# Supplementary Note: Substitutions in a Nanobody Against a DeoR Family Transcriptional Regulator

The target is a DeoR family transcriptional regulator from Oscillospiraceae.

Target sequence: MGPSERRQAIWEYLCSARFDTTKHLADRFGVCERTIRSDLLALACTYPIETSFGPYGGIRVSNWYHPK

Starting nanobody, numbered sequentially along the chain: QVQLVESGGGSVQAGGSLRLSCAASGNISSFYEMGWFRQGPGKEREGVASIYISSGTTYYTDSVKGRFTISQDNAKNTIYLQMNSLKPEDTAMYFCAGNDESNRFATDIDDIAYWGRGTQVTVSS

Structure prediction before any mutation:
């Protein structure tokens, strides 16, 4: 799976799941966490992705955003 | 490059209050997120509170909600943790942490870019 195809798959998954961690995403997509962080940086240029290292932290799709 | 230095730790009786400070050697507006972690005796380090520097939005772990308040003073390049109604279980080494924009997706504790050395908080019954 190429990077563009993987990034699209990550975004589609996040739209359904609404929340995940970089560790869980890495396991799900079969890549290291560093690759997931790179993918998320690229996706965040286009899509409303929120992140936190704090309590209950992880990767979230903004509450207002719901694809059809 | 940027150094984080905690202060304000100490010993206090249960029900007491303390205010922790974390001063940055650089401009905290360069951070995406800053926060506080703690590690109690024999426990893993855990997140306590965090703040998004640009928006001021805050998050807290359930055990401290209503008792602890994270805040920022950009003019002093400092974040604070006001700790009220302290309990013996709050006894821990408290660490300041932060990620800049390029590291904002490094959310695992081992990958956070900037850490302070910690300040001890001890709450006696």

All structures and all effects of substitutions described here were computed from modelled complexes; none was measured in an experiment.

## A to M at position 97, D to Q at 111, I to Y at 112

The first design carried three CDR3 substitutions: A to M at position 97, D to Q at position 111 and I to Y at position 112. It ranked far worse than the parent (the best design so far, here the starting nanobody), which was retained. In the parent, binder A97 lightly touched target F53, I112 lay against F53, and D111 formed a salt bridge with target R37 while sitting near the like-charged E33. No reliable pose was modelled for the variant, so its new contacts are unknown. One possible factor is size, since Y is bulkier than the I it replaced beside F53, but the three changes cannot be separated.

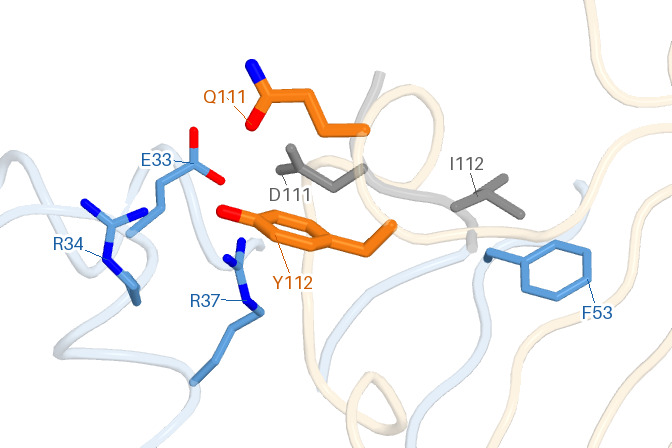
Close-up of D to Q at 111 and I to Y at 112, modelled onto the parent's pose, with the old side chains gray, the new ones orange and target residues E33, R34, R37 and F53 blue. In every panel, a dashed line is a polar contact in that particular model; the discussion ignores those that don't recur across predictions.

## Y to P at position 32, R to I at 104, I to T at 112

This design combined Y to P at position 32 in CDR1 with R to I at position 104 and I to T at position 112 in CDR3. It was expected to reduce affinity strongly, and the parent was kept. Binder Y32 had rested on target T51, R104 had contacted T51 and bonded to it through its own backbone, and I112 had covered F53. The variant's placement on the target was not predicted with confidence. The loss of nonpolar surface at positions 32 and 112 may have contributed, though the design does not show which substitution mattered most.

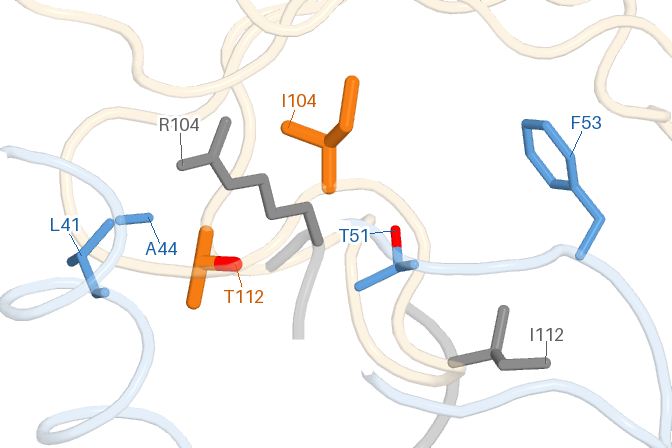
Close-up of R to I at 104 and I to T at 112, with target residues L41, A44, T51 and F53.

## Y to I at position 59, T to S at 107, I to V at 112

Here Y to I at position 59 in CDR2 was joined by T to S at position 107 and I to V at position 112 in CDR3. The design ranked far worse, leaving the parent unchanged. Binder Y59 had made only slight contact with target P55, whereas T107 had touched S52 and F53, and I112 had touched F53. The model gave no dependable pose to compare. Both CDR3 changes trimmed the side chain, which might have thinned the contact with F53, but such small reductions do not obviously explain so large an effect.

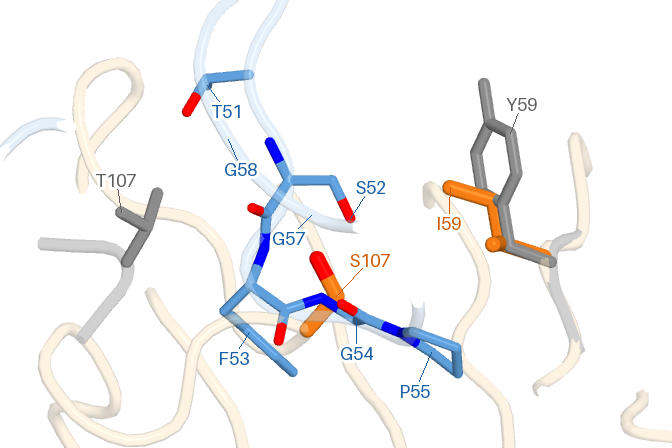
Close-up of T to S at 107 and Y to I at 59, modelled onto the parent's pose, with target residues T51, S52, F53, G54, P55, G57 and G58.

## Y to F at position 52

A single substitution was made in CDR2, Y to F at position 52. It ranked about the same as the parent and was not carried forward. Binder Y52 had made a side-chain hydrogen bond to the backbone of target T51 while lying against T51 and S52. F lacks the hydroxyl group, so that bond disappeared, but the aromatic ring kept both neighbors. The hydrogen bond therefore appears to have added little to predicted affinity.

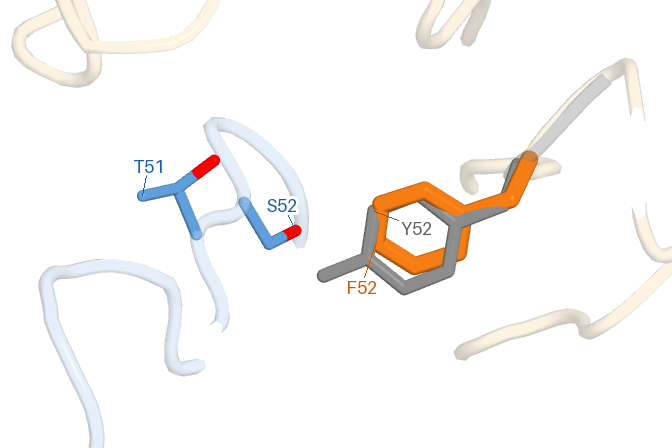
Close-up of Y to F at 52, with target residues T51 and S52.

## N to T at position 103, R to I at 104, I to A at 109

Three CDR3 residues were changed together: N to T at position 103, R to I at position 104 and I to A at position 109. The result was a much worse ranking, and the parent stayed in place. Only binder R104 had a steady partner on the target, T51, which it met through both side-chain contact and a backbone hydrogen bond. N103 and I109 had none. With no trustworthy pose for the variant, the contacts do not explain the size of the loss or assign it to any one position.

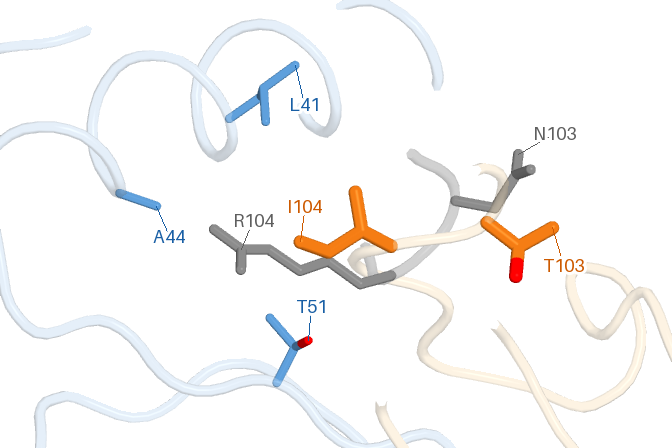
Close-up of R to I at 104 and N to T at 103, with target residues L41, A44 and T51.

## N to D at position 99, D to Q at 111

This CDR3 pair consisted of N to D at position 99 and D to Q at position 111. It ranked far worse than the parent, which was retained. Binder N99 had sat against target F53, and D111 had paired with R37 near E33. The variant yielded no well-defined complex. D at position 99 would place a negative charge beside an aromatic ring, which is a plausible penalty, but the accompanying change at position 111 leaves the cause open.

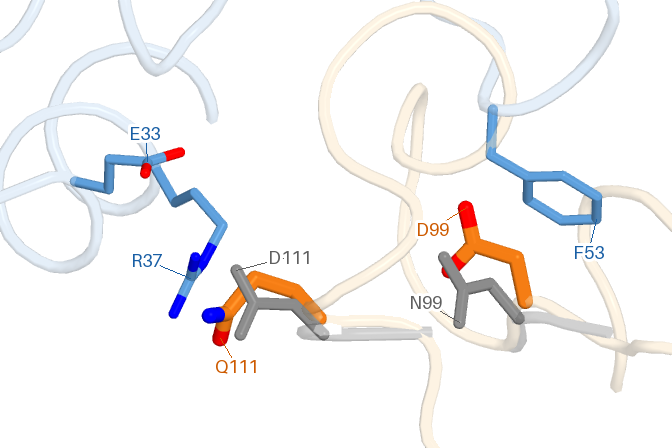
Close-up of D to Q at 111 and N to D at 99, modelled onto the parent's pose, with target residues E33, R37 and F53.

## F to R at position 105

One CDR3 residue was altered, F to R at position 105. This was expected to reduce affinity strongly, and the parent was not replaced. Binder F105 had the broadest contact in the interface, reaching target residues R37, L40, L41, A44, I49, T51 and I59. After the substitution, the model no longer placed the nanobody confidently. The likely reason is charge: R is poorly suited to a largely nonpolar surface that also includes the positively charged R37. Because nothing else changed, the loss belongs to this position.

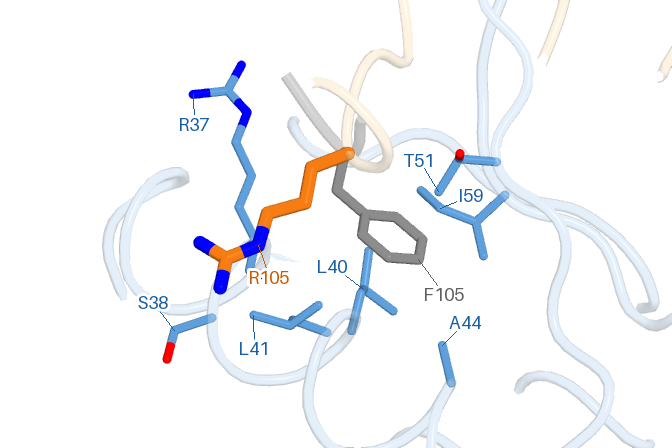
Close-up of F to R at 105, with target residues R37, S38, L40, L41, A44, T51 and I59.

## Y to L at position 52, Y to M at 59, N to D at 103

This design paired two CDR2 substitutions, Y to L at position 52 and Y to M at position 59, with N to D at position 103 in CDR3. It ranked better than the parent and became the new parent. Binder L52 kept only a light touch on target T51, giving up the hydrogen bond and the contact with S52. M59, in contrast, lay against S52, where Y59 had only brushed P55. D103, like N103, had no steady partner. The new M59 contact may have helped, but the gain belongs to the combination.

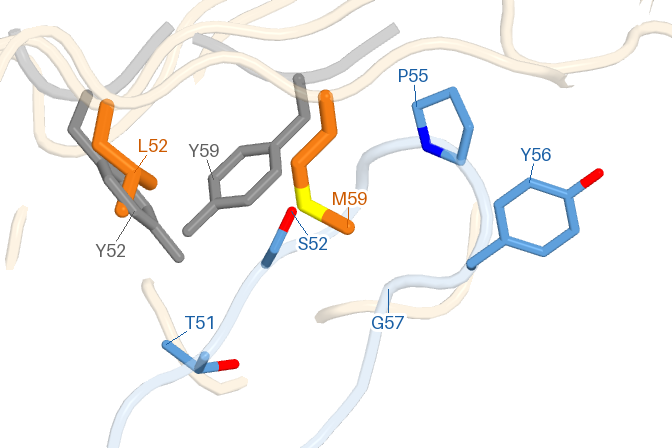
Close-up of Y to L at 52 and Y to M at 59, with target residues T51, S52, P55, Y56 and G57.

## Y to R at position 32, F to L at 105

Y to R at position 32 in CDR1 was combined with F to L at position 105 in CDR3. The design ranked worse, so the parent stood. Binder R32 kept a side-chain hydrogen bond to the backbone of target T51 but lost the broader contact made by Y. L105 still touched L40, L41 and T51, but no longer R37, A44, I49 or I59. Nearby, A106 gained backbone hydrogen bonds to T51 and S52 and contact with F53, while T107 lost S52. Reduced side-chain contact at positions 32 and 105 probably outweighed the gains, in shares that remain unknown.

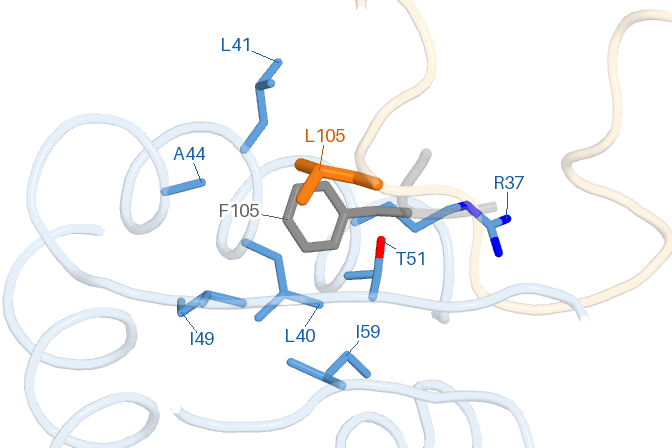
Close-up of F to L at 105, with target residues R37, L40, L41, A44, I49, T51 and I59.

## A to S at position 97, R to S at 104, T to I at 107

The next CDR3 set was A to S at position 97, R to S at position 104 and T to I at position 107. It was expected to reduce affinity strongly and was not adopted. In the parent, the R104 side chain bonded to the backbone of target I49 and the R104 backbone bonded to T51. T107 touched S52, and A97 grazed F53. The variant's pose was too uncertain to interpret. I is larger than T and lacks its hydroxyl, so it may have fitted poorly beside S52, but no single change can be blamed.

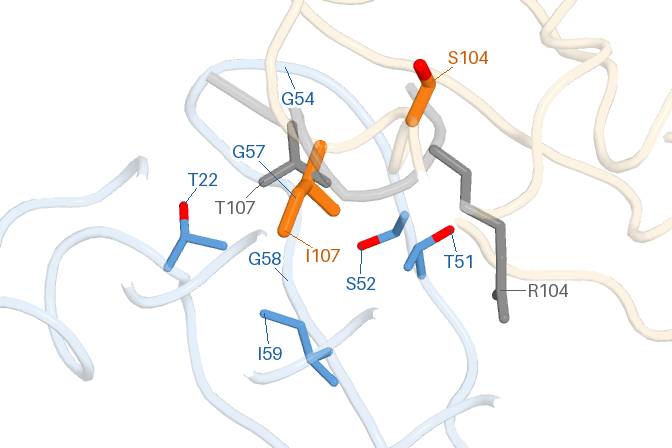
Close-up of T to I at 107 and R to S at 104, with target residues T22, T51, S52, G54, G57, G58 and I59.

## Y to P at position 32, G to V at 35, T to P at 107

Two CDR1 substitutions, Y to P at position 32 and G to V at position 35, accompanied T to P at position 107 in CDR3. The design ranked far worse, and the parent remained the reference. Binder Y32 had bonded through its side chain to the backbone of target T51 and rested on that residue, G35 had come near F53, and T107 had touched S52. No firm pose emerged for the variant. P has neither the ring nor the hydroxyl of Y, a likely handicap at position 32, although the other two changes may also have contributed.

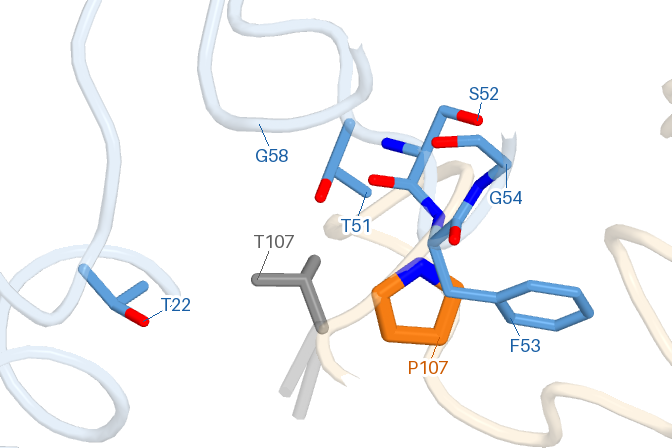
Close-up of T to P at 107, modelled onto the parent's pose, with target residues T22, T51, S52, F53, G54 and G58.

## D to E at position 108

A single CDR3 substitution, D to E at position 108, was tested. It ranked better and was carried forward as the parent. Binder D108 had no favorable partner and sat near the like-charged target residue E33. E108 remained near E33, but its side chain made hydrogen bonds to T22 and to the backbone of K23, and neighboring T107 gained contact with G58. The longer side chain probably allowed the acid to reach these partners. The predicted gain can be assigned to this substitution alone.

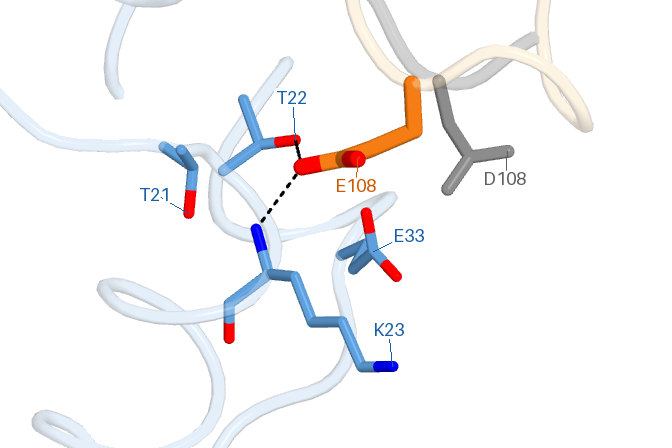
Close-up of D to E at 108, with target residues T21, T22, K23 and E33.

## F to V at position 105, D to N at 111

Two CDR3 positions changed together, F to V at position 105 and D to N at position 111. The pair was expected to enhance affinity and supplied the next parent. Binder V105 kept target R37, L40 and L41 but gave up A44, I49, T51 and I59. N111 replaced the salt bridge to R37 with a hydrogen bond, and R104 gained a hydrogen bond to T51. Removing a negative charge near E33 may have helped. That cannot be sufficient by itself, since the designs with Q at position 111 also removed it and ranked far worse, though in other company.

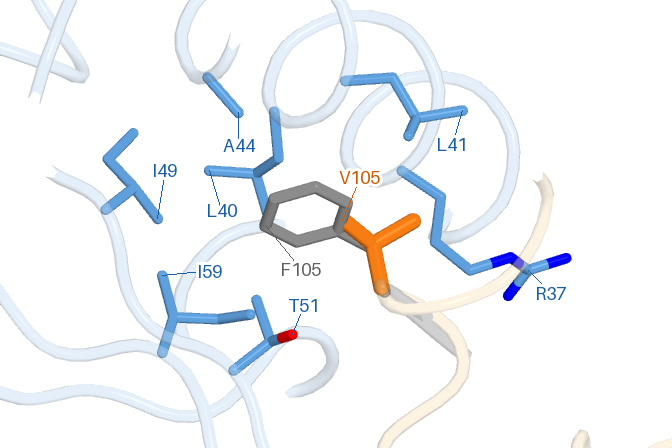
Close-up of F to V at 105, with target residues R37, L40, L41, A44, I49, T51 and I59.

## G to N at position 98, A to K at 106, N to I at 111

This CDR3 trio comprised G to N at position 98, A to K at position 106 and N to I at position 111. It ranked far worse, so the parent was kept. Binder G98 and A106 had both made slight contact with target F53, A106 had also approached R37, and N111 had hydrogen-bonded to R37. The variant could not be placed reliably. K at position 106 would bring a positive charge toward R37, a possible source of repulsion, but its effect was not isolated.

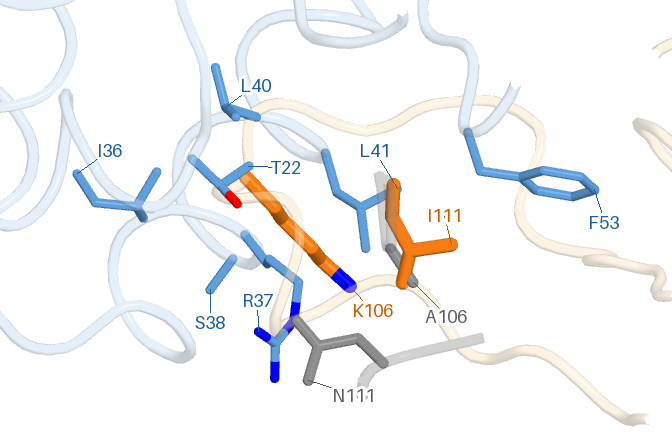
Close-up of N to I at 111 and A to K at 106, modelled onto the parent's pose, with target residues T22, I36, R37, S38, L40, L41 and F53.

## E to L at position 101, R to I at 104, V to F at 105

Three CDR3 substitutions were combined: E to L at position 101, R to I at position 104 and V to F at position 105. The design ranked better and became the parent. Binder F105 regained target A44, I49, T51 and I59 alongside R37, L40 and L41. I104 lost the side-chain hydrogen bonds of R but lay against T51 and kept the backbone bond to it. L101 lost a faint contact with L41. Elsewhere, D103 gained a salt bridge with R37. The larger aromatic side chain at position 105 probably helped to cover the nonpolar surface, but the three effects were not separated.

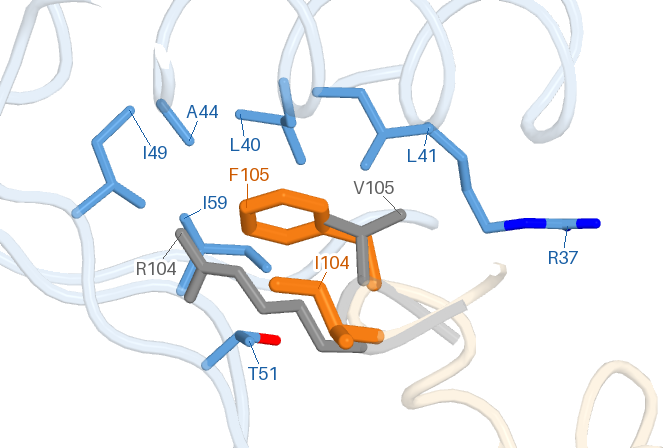
Close-up of V to F at 105 and R to I at 104, with target residues R37, L40, L41, A44, I49, T51 and I59.

## E to Q at position 33, M to Y at 59, E to D at 108

One substitution fell in each CDR: E to Q at position 33, M to Y at position 59 and E to D at position 108. Together they ranked far worse, and the parent was retained. Binder Q33 still touched target S52 and F53 and bonded to the backbone of F53, but lost its bonds to S52 and the backbone of G54. Y59 kept S52. D108 bonded to T22 but lost K23, to which D110 now formed a salt bridge. The lost hydrogen bonds may explain part of the decline, without singling out one substitution.

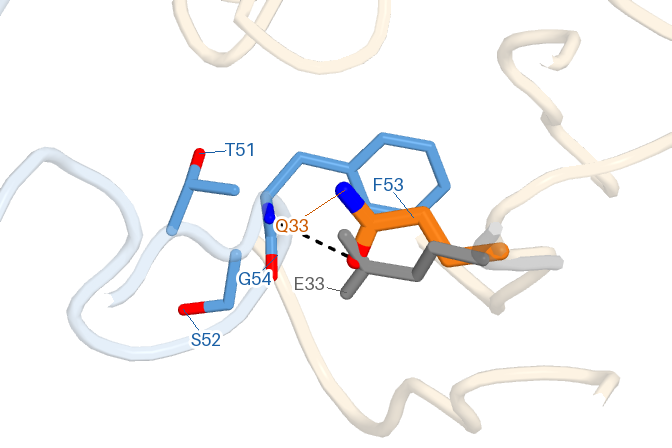
Close-up of E to Q at 33, with target residues T51, S52, F53 and G54.

## M to Q at position 34, E to T at 108, I to R at 112

M to Q at position 34 in CDR1 was tested with two CDR3 changes, E to T at position 108 and I to R at position 112. The design was expected to reduce affinity strongly and did not displace the parent. Binder M34 had made marginal contact with target F53, I112 had covered F53 more fully, and E108 had engaged K23. The variant had no convincing pose. T is shorter than E and uncharged, so it probably could not replace the K23 interaction, but the other two changes may have been just as harmful.

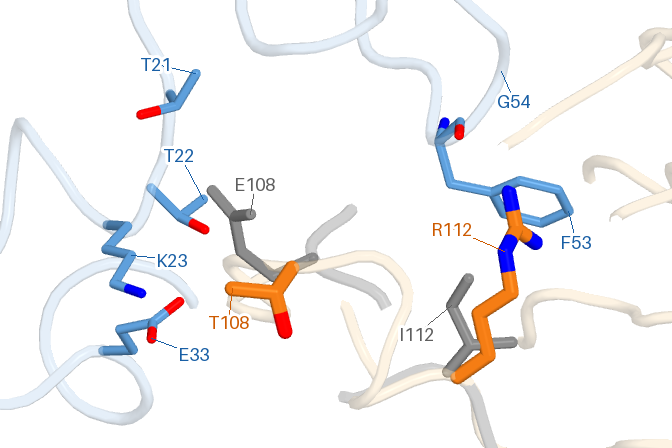
Close-up of E to T at 108 and I to R at 112, modelled onto the parent's pose, with target residues T21, T22, K23, E33, F53 and G54.

## M to Y at position 59, D to S at 103, N to D at 111

M to Y at position 59 in CDR2 was combined with D to S at position 103 and N to D at position 111 in CDR3. This design ranked far worse than the parent, which remained in use. Binder Y59 still rested on target S52. S103 lost the salt bridge that D103 had made with R37. D111 formed its own salt bridge with R37 but lost the hydrogen bond that N111 had made to E33, and E108 lost its bond to the backbone of K23. A weaker polar network around E33 and R37 is a reasonable inference, with the individual contributions unresolved.

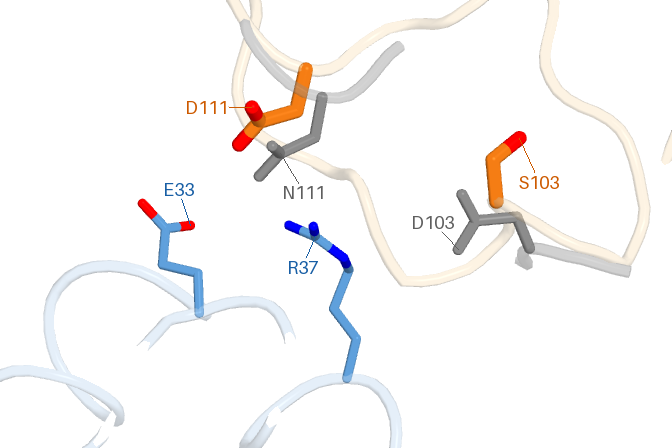
Close-up of N to D at 111 and D to S at 103, with target residues E33 and R37.

## N to L at position 111

The last design had one CDR3 substitution, N to L at position 111. It ranked far worse, and the parent was unchanged. Binder N111 had hydrogen-bonded to both target E33 and R37. L111 still touched R37 but made neither bond. T107 also lost contact with F53, and E108 lost its bond to the backbone of K23. A nonpolar side chain cannot satisfy these two charged residues, which probably accounts for much of the loss. With no other substitution present, the effect is attributable to position 111.

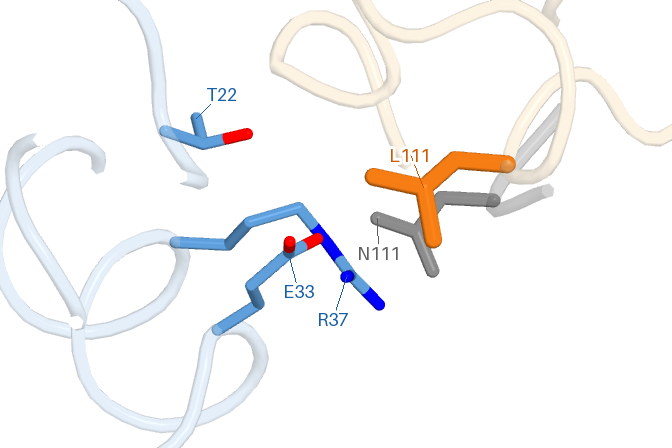
Close-up of N to L at 111, with target residues T22, E33 and R37.

## Final design

The best design overall was the one that introduced L101, I104 and F105. Relative to the starting nanobody, it carried Y to L at position 52, Y to M at 59, E to L at 101, N to D at 103, R to I at 104, D to E at 108 and N in place of D at 111; position 105 had returned to F. It ranked far better than the starting design, with a confidently predicted interface.

Final nanobody sequence: QVQLVESGGGSVQAGGSLRLSCAASGNISSFYEMGWFRQGPGKEREGVASILISSGTTMYTDSVKGRFTISQDNAKNTIYLQMNSLKPEDTAMYFCAGNDLSDIFATEIDNIAYWGRGTQVTVSS

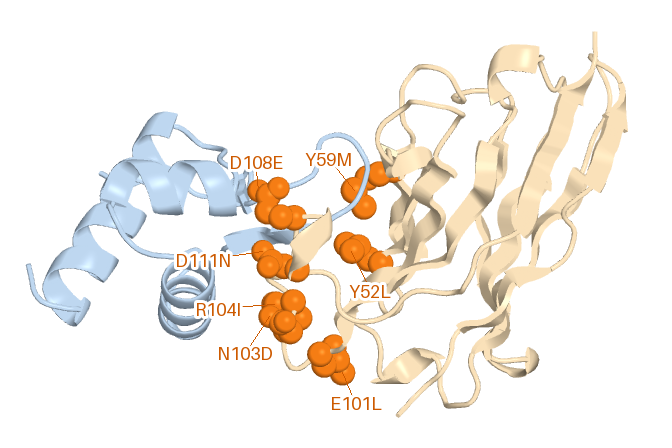
The whole final complex, with the target pale blue, the binder pale orange and the side chains that differ from the starting design shown as orange spheres.

## What this target wants from a binder

The predictions favor a large nonpolar side chain at binder position 105, facing target L40, L41, A44, I49 and I59. F was present in the best design, and R alone was strongly unfavorable. V appeared in one improved combination, so F is not an absolute requirement.

Around the target's charged residues, the predictions favor specific polar partners. E at position 108 outperformed D in a direct comparison, apparently by reaching T22 and K23. N at position 111 suited E33 and R37 far better than L did, while the evidence against Q, I and D there comes only from combinations. D at position 103 can pair with R37, but its separate value is unknown.

Along T51, S52 and F53, the best design used Y32, E33, M59, I104, T107 and I112. Changes at 32, 33, 107 and 112 always accompanied worse rankings, but never alone, so keeping those residues is a cautious choice. I104 appeared in both poor and improved designs, which makes its value dependent on context. Position 52 tolerated the loss of its hydrogen bond. T61 and D62, which contact P55 and Y56, were never varied.

The predictions advise against placing positive charge on the nonpolar surface, or nonpolar side chains where E33 and R37 need polar partners.